A protein surface that sets aromatic and aliphatic side chains beside charged ones poses a mixed chemical problem: a binder must cover the nonpolar groups while compensating any polar group that it takes out of water. The site considered here, on an E3 ubiquitin-protein ligase from Pentatominae, is such a surface, formed almost entirely by loops. The binder is a nanobody, and each design applies script-chosen changes to the best sequence so far, called the incumbent. All structures and shifts in binding come from computational modelling of predicted interfaces, and none is measured.

The target sequence, which may be a single domain of the ligase, is: MSQIVLKCRQCRKQLLDSTISPILSGHNSVLDAKSIIYPYCDNDCEDIINSLYLEETSFPEWILSSVDEAGWKKGKVKCPKCSARVGSFDFVSGRKCKCNENVLPPLHLIKSKVDFQLIETLD

The starting nanobody is: QVQLQESGGGSVQAGGSLKLSCAASGRSISDFPVGWFRQAPGQDREFVATIFRSGGTIYADSVKGRFTISRDNAKNTGYLQMNSLKPEDTAVYYCAARRYYGVAQGGLVDYWGQGTQVTVSS

Computed backbone of the complex, before any changes:
């Protein structure tokens, strides 16, 4: 089973571990490393290609704290070490994917703002 | 499929309190944000409150400080405690569950209850 670690591109702080916080597409599908590297979208789903989404019940503590401070409304996701913007959230608006098939999850990381590290397990 | 059934509505004098319940069946409400909306005669259905899966809450400004939303996942039930009721709170109250976020948008609600009447007399 592959483990993905996301790190802040600017300061390399570890942001999340996929074994604890699953990484989702904009269509609420759990992504593996191949899907992150080679994203697939049937339509003009640019948000799926450029964004990595998180599951609310698995938010890392630093993200949950930021969401709580924003009153569960809208805000930016900032690296807890260097404050670089790495994503955003919006629990109020409810935007559909450009393909009109799904409503996007409320919180995402911007793919170009993070580095990911694949950790293979020996089987 | 989720089925939602509200209860706890009724008539009360201004300043009184009521507690609404929303019993779910079919699926666990732990899978959803749970919300309450209300509709007065001749008005559009309006947002009242939402509780998220992780326990965060949002309230409409008109009820903030007076209403408290909660959930008990073990009983598969959501609640709305309504205190300091005003005649303006008179409405049919609807429980709502959704797989998608967007708390102010009733069009994103996947499942509605049948509604329970709340009447507040002056």
């Amino acid at each position: 089973m592959s483990q993905i670690v996301l790190k802040c591109r600017q300061c390399r702080k570890q942001l999340l571990d996929s074994t604890i916080s699953p990484i989702l597409s904009g269509h609420n599908s759990v992504l593996d490393a191949k899907s992150i590297i080679y994203p697939y979208c049937d339509n003009d789903c640019e948000d799926i290609i450029n964004s990595l989404y998180l599951e609310e019940t698995s938010f890392p503590e630093w993200i949950l704290s930021s969401v709580d401070e924003a009153g569960w409304k809208k805000g930016k996701v900032k690296c807890p070490k260097c404050s670089a913007r790495v994503g955003s959230f919006d629990f109020v608006s409810g935007r559909k994917c450009k393909c009109n098939e799904n409503v996007l999850p409320p919180l995402h990381l911007i793919k170009s703002k993070v580095d990911f590290q694949l950790i293979e397990t020996l089987d | 499929q989720v089925q939602l059934q509200e209860s706890g509505g009724g008539s009360v004098q201004a300043g009184g309190s009521l507690k609404l319940s929303c019993a779910a069946s079919g699926r666990s409400i732990s899978d959803f944000p749970v919300g309450w909306f209300r509709q007065a005669p001749g008005q559009d259905r309006e947002f009242v409150a939402t509780i998220f899966r992780s326990g965060g809450t949002i309230y409409a400004d008109s009820v903030k400080g007076r209403f408290t939303i909660s959930r008990d996942n073990a009983k598969n039930t959501g609640y709305l405690q309504m205190n300091s009721l005003k005649p303006e709170d008179t409405a049919v109250y609807y429980c709502a569950a959704r797989r998608y976020y967007g708390v102010a948008q009733g069009g994103l609600v996947d499942y509605w209850g049948q509604g329970t009447q709340v009447t507040v007399s002056s």

Numbering is sequential along each chain and follows no antibody scheme. In the starting model, CDR2 of the binder lies against target E55, E56, T57, W72, K73 and F91. CDR3 also reaches target E56, runs along F91 to S93, and meets N102, V103 and P106.

The S54R and G102M variant of the binder is predicted to lose much of its affinity. Binder S54 originally hydrogen bonds with target E56 and rests against W72, while binder G102 pairs its backbone with that of target F91. The variant cannot be placed reliably on the target. Long side chains plausibly crowd these close approaches, although the two changes cannot be judged separately.

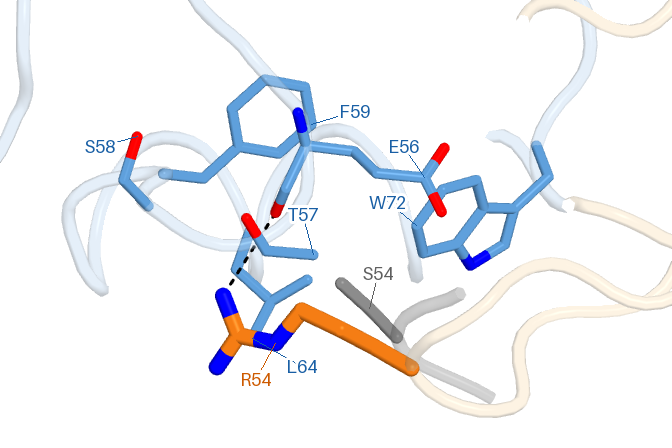
The S54R change near target E56, T57, L64 and W72, with the old side chain in gray, the new one in orange and target residues in blue. Dashes in these pictures mark polar contacts in a single prediction; the text follows the consensus of the predictions, so the two can differ.

When I58F, Y100R and V103A are modelled together, the complex is strongly destabilized. In the incumbent, binder I58 lies against target W72 and K73, binder Y100 hydrogen bonds to target N102 and touches target V103, and binder V103 pairs its backbone with target F91 and V92. No dependable pose emerges to show which of these contacts suffers.

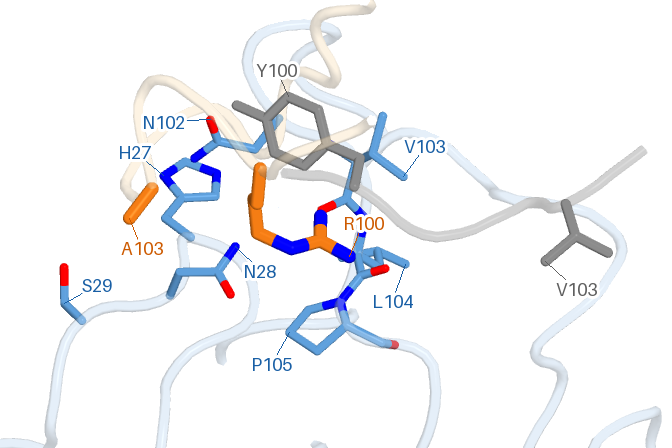
Y100R and V103A laid onto the incumbent's pose, near target N28, N102 and V103.

Following I58F, V103A and Q105L, the target is expected to be bound far less well than by the incumbent. Binder Y100 is intact here, but leucine lacks the amide of binder Q105, a residue that hydrogen bonds to the backbone of target S93. The binding mode is again uncertain, so keeping the tyrosine is not enough to preserve it.

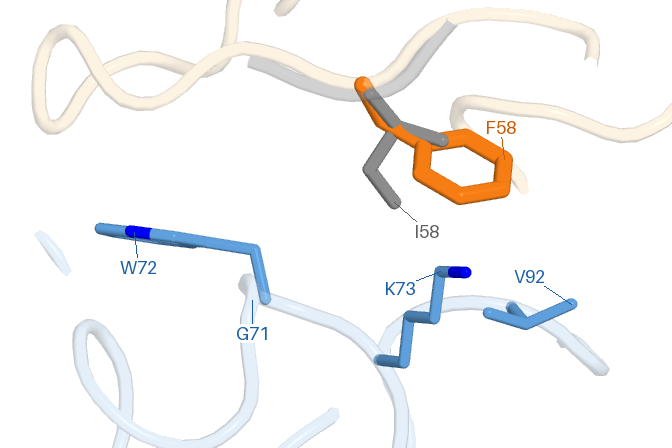
I58F superimposed on the incumbent's pose, beside target G71, W72, K73 and V92.

When introduced into this binder, I29L, I58F and Y100R severely impair predicted binding. Binder I29, in CDR1, has no persistent contact with the target, so any effect of its replacement is probably indirect. The other changes alter the residues facing target W72, K73 and N102, but without a credible pose the loss cannot be apportioned.

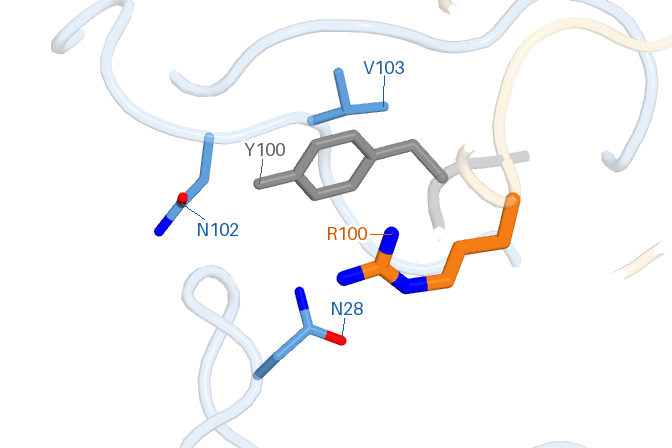
Y100R overlaid on the incumbent's pose, with target N28, N102 and V103.

The variant carrying only I58F and Q105L also suffers a large loss of computed affinity. It enlarges the side chain next to target W72 and K73, removes the amide next to target S93, and finds no well-defined placement. I58F is common to this design and the preceding three, which casts suspicion on it, yet none of them tests it alone.

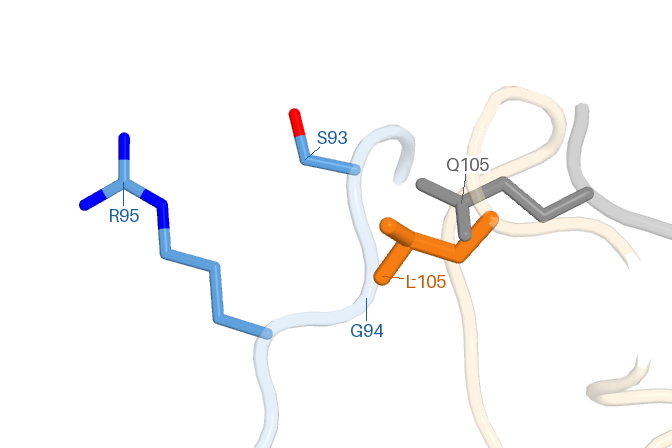
Q105L laid onto the incumbent's pose, near target S93, G94 and R95.

When I58F is modelled with R98Q, the complex is stabilized, and this design becomes the incumbent. Binder F58 contacts target K73 and V92, where isoleucine contacted W72 and K73, and binder V103 ceases to lean on target V92. A flat ring can suit both the methylene chain of a lysine and the methyl groups of a valine. Neither arginine nor glutamine at binder position 98 touches the target steadily, so the contacts do not explain why phenylalanine is accepted in this company. An effect on the shape or charge of CDR3 is one possibility.

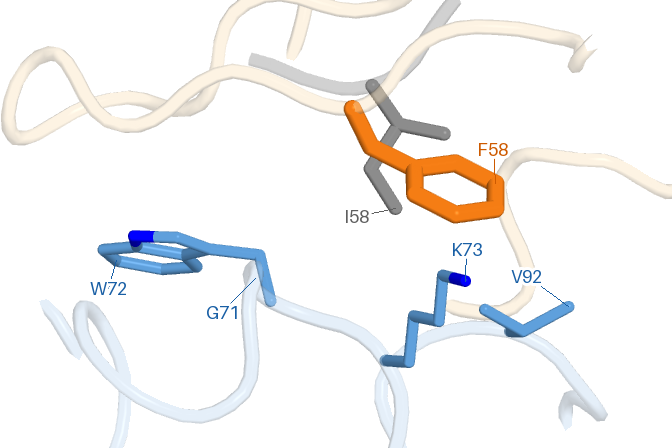
I58F among target G71, W72, K73 and V92.

Following F52M, R53L and Q105E, predicted binding falls far below that of the new incumbent. Binder F52 sits against the rings of target W72 and F91, and binder R53 forms a salt bridge with target E55, whereas binder Q105 by now only grazes target V92 and S93. The variant has no trustworthy pose, but surrendering both an aromatic contact and a charge pair is a likely cost.

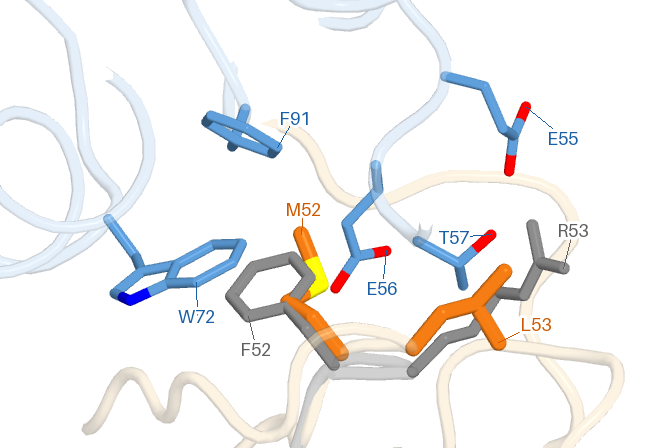
F52M and R53L superimposed on the incumbent's pose, with target E55, E56, T57, W72 and F91.

Introducing G56D and Y101V greatly weakens modelled binding. Binder Y101 hydrogen bonds to target E56 and lays its ring against E56, F91 and P106, a span that valine is too short to cover. Binder G56 only brushes target W72, and aspartate would bring a charge close to that ring. Either change could underlie the failure to settle on the target.

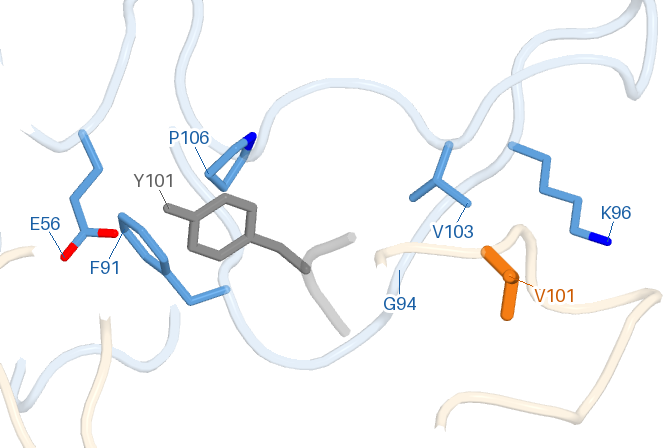
Y101V overlaid on the incumbent's pose, near target E56, F91 and P106.

The F58Q and Y101D variant is predicted to lose affinity heavily. Polar groups replace the rings that cover target K73 and V92 on one side and target F91 and P106 on the other. Aspartate at binder position 101 might also repel target E56, though this remains an inference because the new complex is poorly defined.

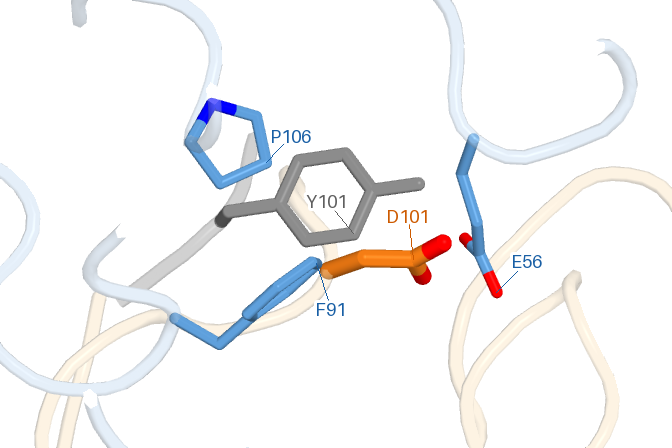
Y101D laid onto the incumbent's pose, beside target E56, F91 and P106.

When G56P, Y101D and A104R are modelled, the complex is again greatly destabilized, and no reliable arrangement is found. Binder G56 and A104 make only glancing contact with target W72 and V92, respectively. The repeated removal of binder Y101 is a natural suspect, but proline could also distort CDR2, and arginine adds considerable bulk to CDR3.

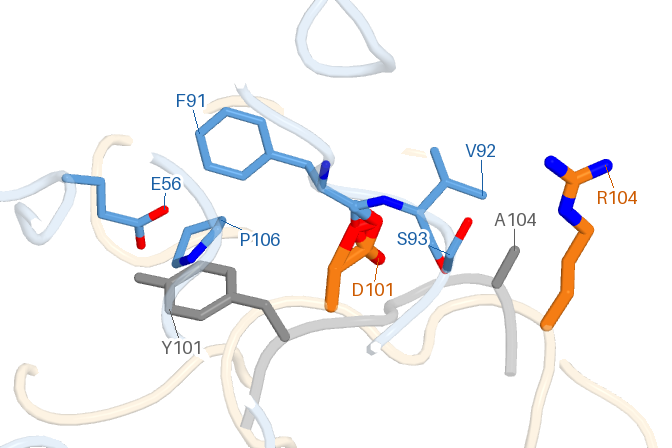
Y101D and A104R with target E56, F91, V92, S93 and P106.

With R53P and Y101N, the target is expected to be held far more weakly than by the incumbent. Proline has neither the charge with which binder R53 engages target E55 nor a backbone NH, and it may disturb the main-chain hydrogen bond to target E56. Asparagine can form hydrogen bonds but lacks the reach and nonpolar face of tyrosine. The pose is unresolved, perhaps because both loops lose their hold on the acidic patch.

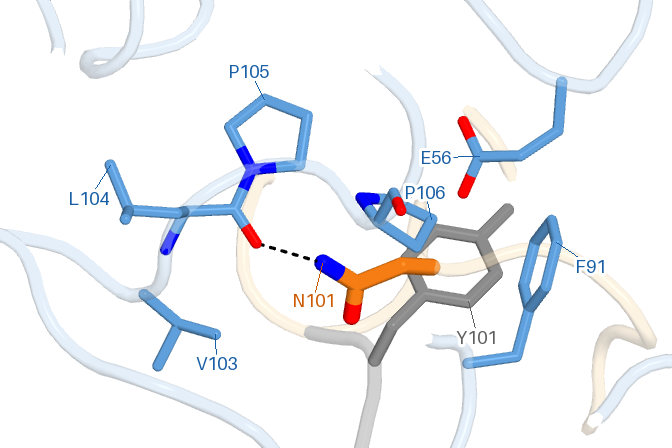
Y101N near target E56, F91, V103 and P106.

When introduced into the incumbent, Y100R and V103A improve predicted binding, and both are carried forward. Binder R100 contacts target V103 as the tyrosine did. Binder A103 pairs its backbone with target F91 and V92, whereas the incumbent's valine retained only the bond to F91, so a smaller side chain may let the main chains approach more closely. Binder Q105 also gains contact with target S93, and binder L108 with target V103.

This sequence differs from the earlier I58F, Y100R and V103A design only by R98Q, yet that design fares far worse. In this background, therefore, the prediction depends heavily on a binder residue with no lasting target contact.

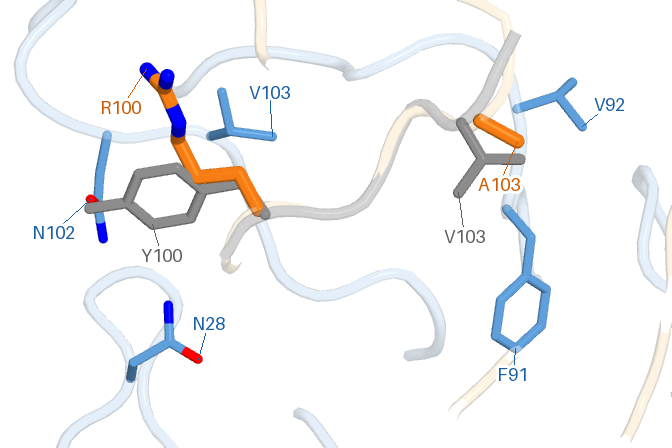
V103A and Y100R with target F91, V92, N102 and V103.

The I29L and R99K variant loses predicted affinity and is set aside. Binder position 29 still has no regular partner on the target, but binder K99 now meets target V103, and binder R100 loses that contact. Binder Y101 gives up its hydrogen bond and packing with target E56, and framework K64 of the binder comes near the like charge of target K73. Chemically conservative changes thus appear to shift how the binder sits.

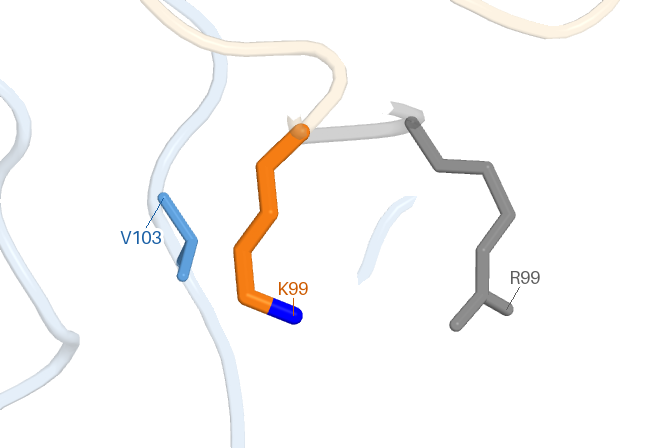
R99K beside target V103.

When P33L, R99K and Q105L are modelled, the complex is stabilized, and all three pass into the incumbent. Binder L105 rests on target S93, as the glutamine did, which suggests that an amide is not needed there. Binder positions 33 and 99 have no sustained target contact before or after, and binder A103 loses its backbone bond to target V92, so the contacts do not account for the gain. Both R99K and Q105L also occur in poorer designs, but P33L is never isolated and cannot be given the credit.

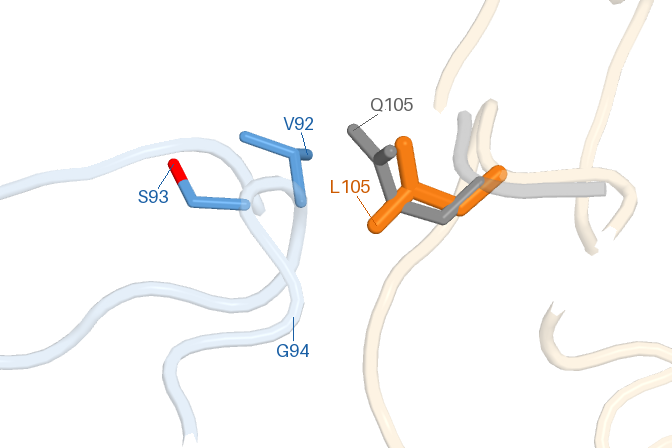
Q105L next to target V92, S93 and G94.

Following R53S, G56Y and F58H, computed binding is far poorer than the incumbent's, with no clear docking geometry. Serine cannot maintain the salt bridge to target E55, tyrosine puts a large ring where glycine skims target W72, and histidine offers target K73 and V92 a smaller, more polar surface. Any of these could contribute.

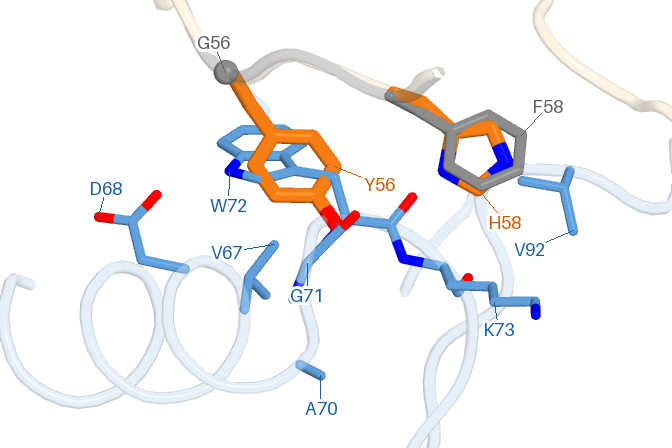
G56Y and F58H superimposed on the incumbent's pose, near target D68, W72, K73 and V92.

Introducing S54T and G55T impairs predicted binding, and the incumbent stands. Binder T54 keeps the serine's hydrogen bonds to target E56 and adds contact with T57. Binder T55 lightly touches target E56, D68 and W72, where glycine had no consistent contact. These additions do not explain the decline, although β-branched residues may strain a turn that accommodates serine and glycine easily.

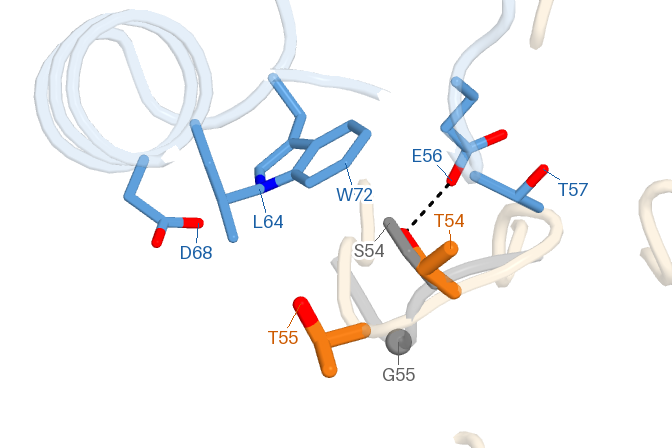
S54T and G55T with target E56, T57, L64, D68 and W72.

The S54T, Y101F and L105I variant is predicted to lose affinity sharply, and its placement is uncertain. Phenylalanine keeps the ring of binder Y101 but lacks the hydroxyl for bonding to target E56, while isoleucine alters the branching beside target S93. Since S54T is compatible with a defined pose in the preceding design, the missing hydroxyl is a plausible cause, but L105I or the combination cannot be excluded.

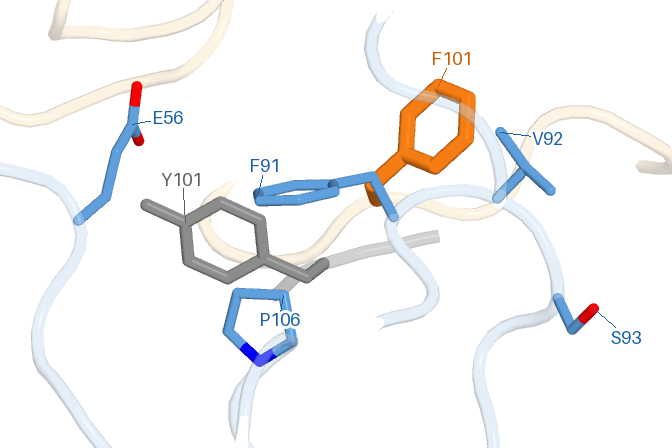
Y101F overlaid on the incumbent's pose, with target E56, F91 and P106.

The best design overall carries P33L, I58F, R98Q, R99K, Y100R, V103A and Q105L. Its interface is modelled with confidence, and it is predicted to bind far better than the starting nanobody.

Its sequence is: QVQLQESGGGSVQAGGSLKLSCAASGRSISDFLVGWFRQAPGQDREFVATIFRSGGTFYADSVKGRFTISRDNAKNTGYLQMNSLKPEDTAVYYCAAQKRYGAALGGLVDYWGQGTQVTVSS

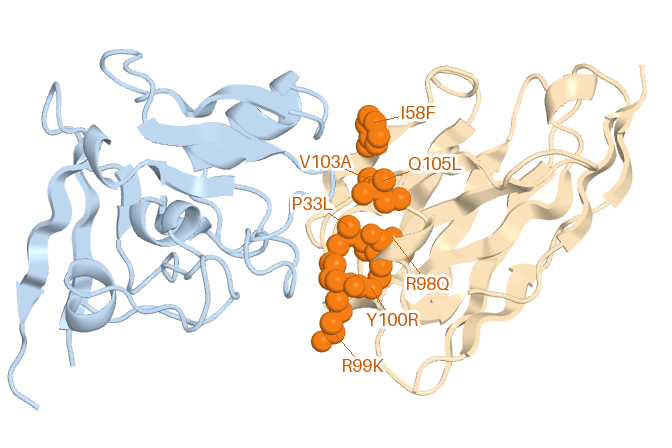
The whole final complex, with the target in pale blue, the binder in pale orange and the side chains that differ from the start as orange spheres.

The predictions favor a binder that serves the acidic and aromatic parts of this site together. In CDR2, that means an aromatic F52 against target W72 and F91, a cationic R53 at target E55, and a small, hydrogen-bonding S54 at target E56, with F58 covering target K73 and V92. In CDR3, Y101 supplies both a hydroxyl for target E56 and a ring for target F91 and P106, while the small G102 and A103 pair their backbones with target F91. Binder R100 and L108 against target V103, and binder L105 against target S93, complete the interface with side chains that offer aliphatic surface.

The predictions disfavor designs that replace binder R53 or Y101, or that add bulk at binder positions 54 to 56 or 102, although all of this evidence comes from combined changes. They also favor glutamine over arginine at binder position 98 in the background where the two are directly compared, so a contact residue is best judged together with the loop residues that surround it.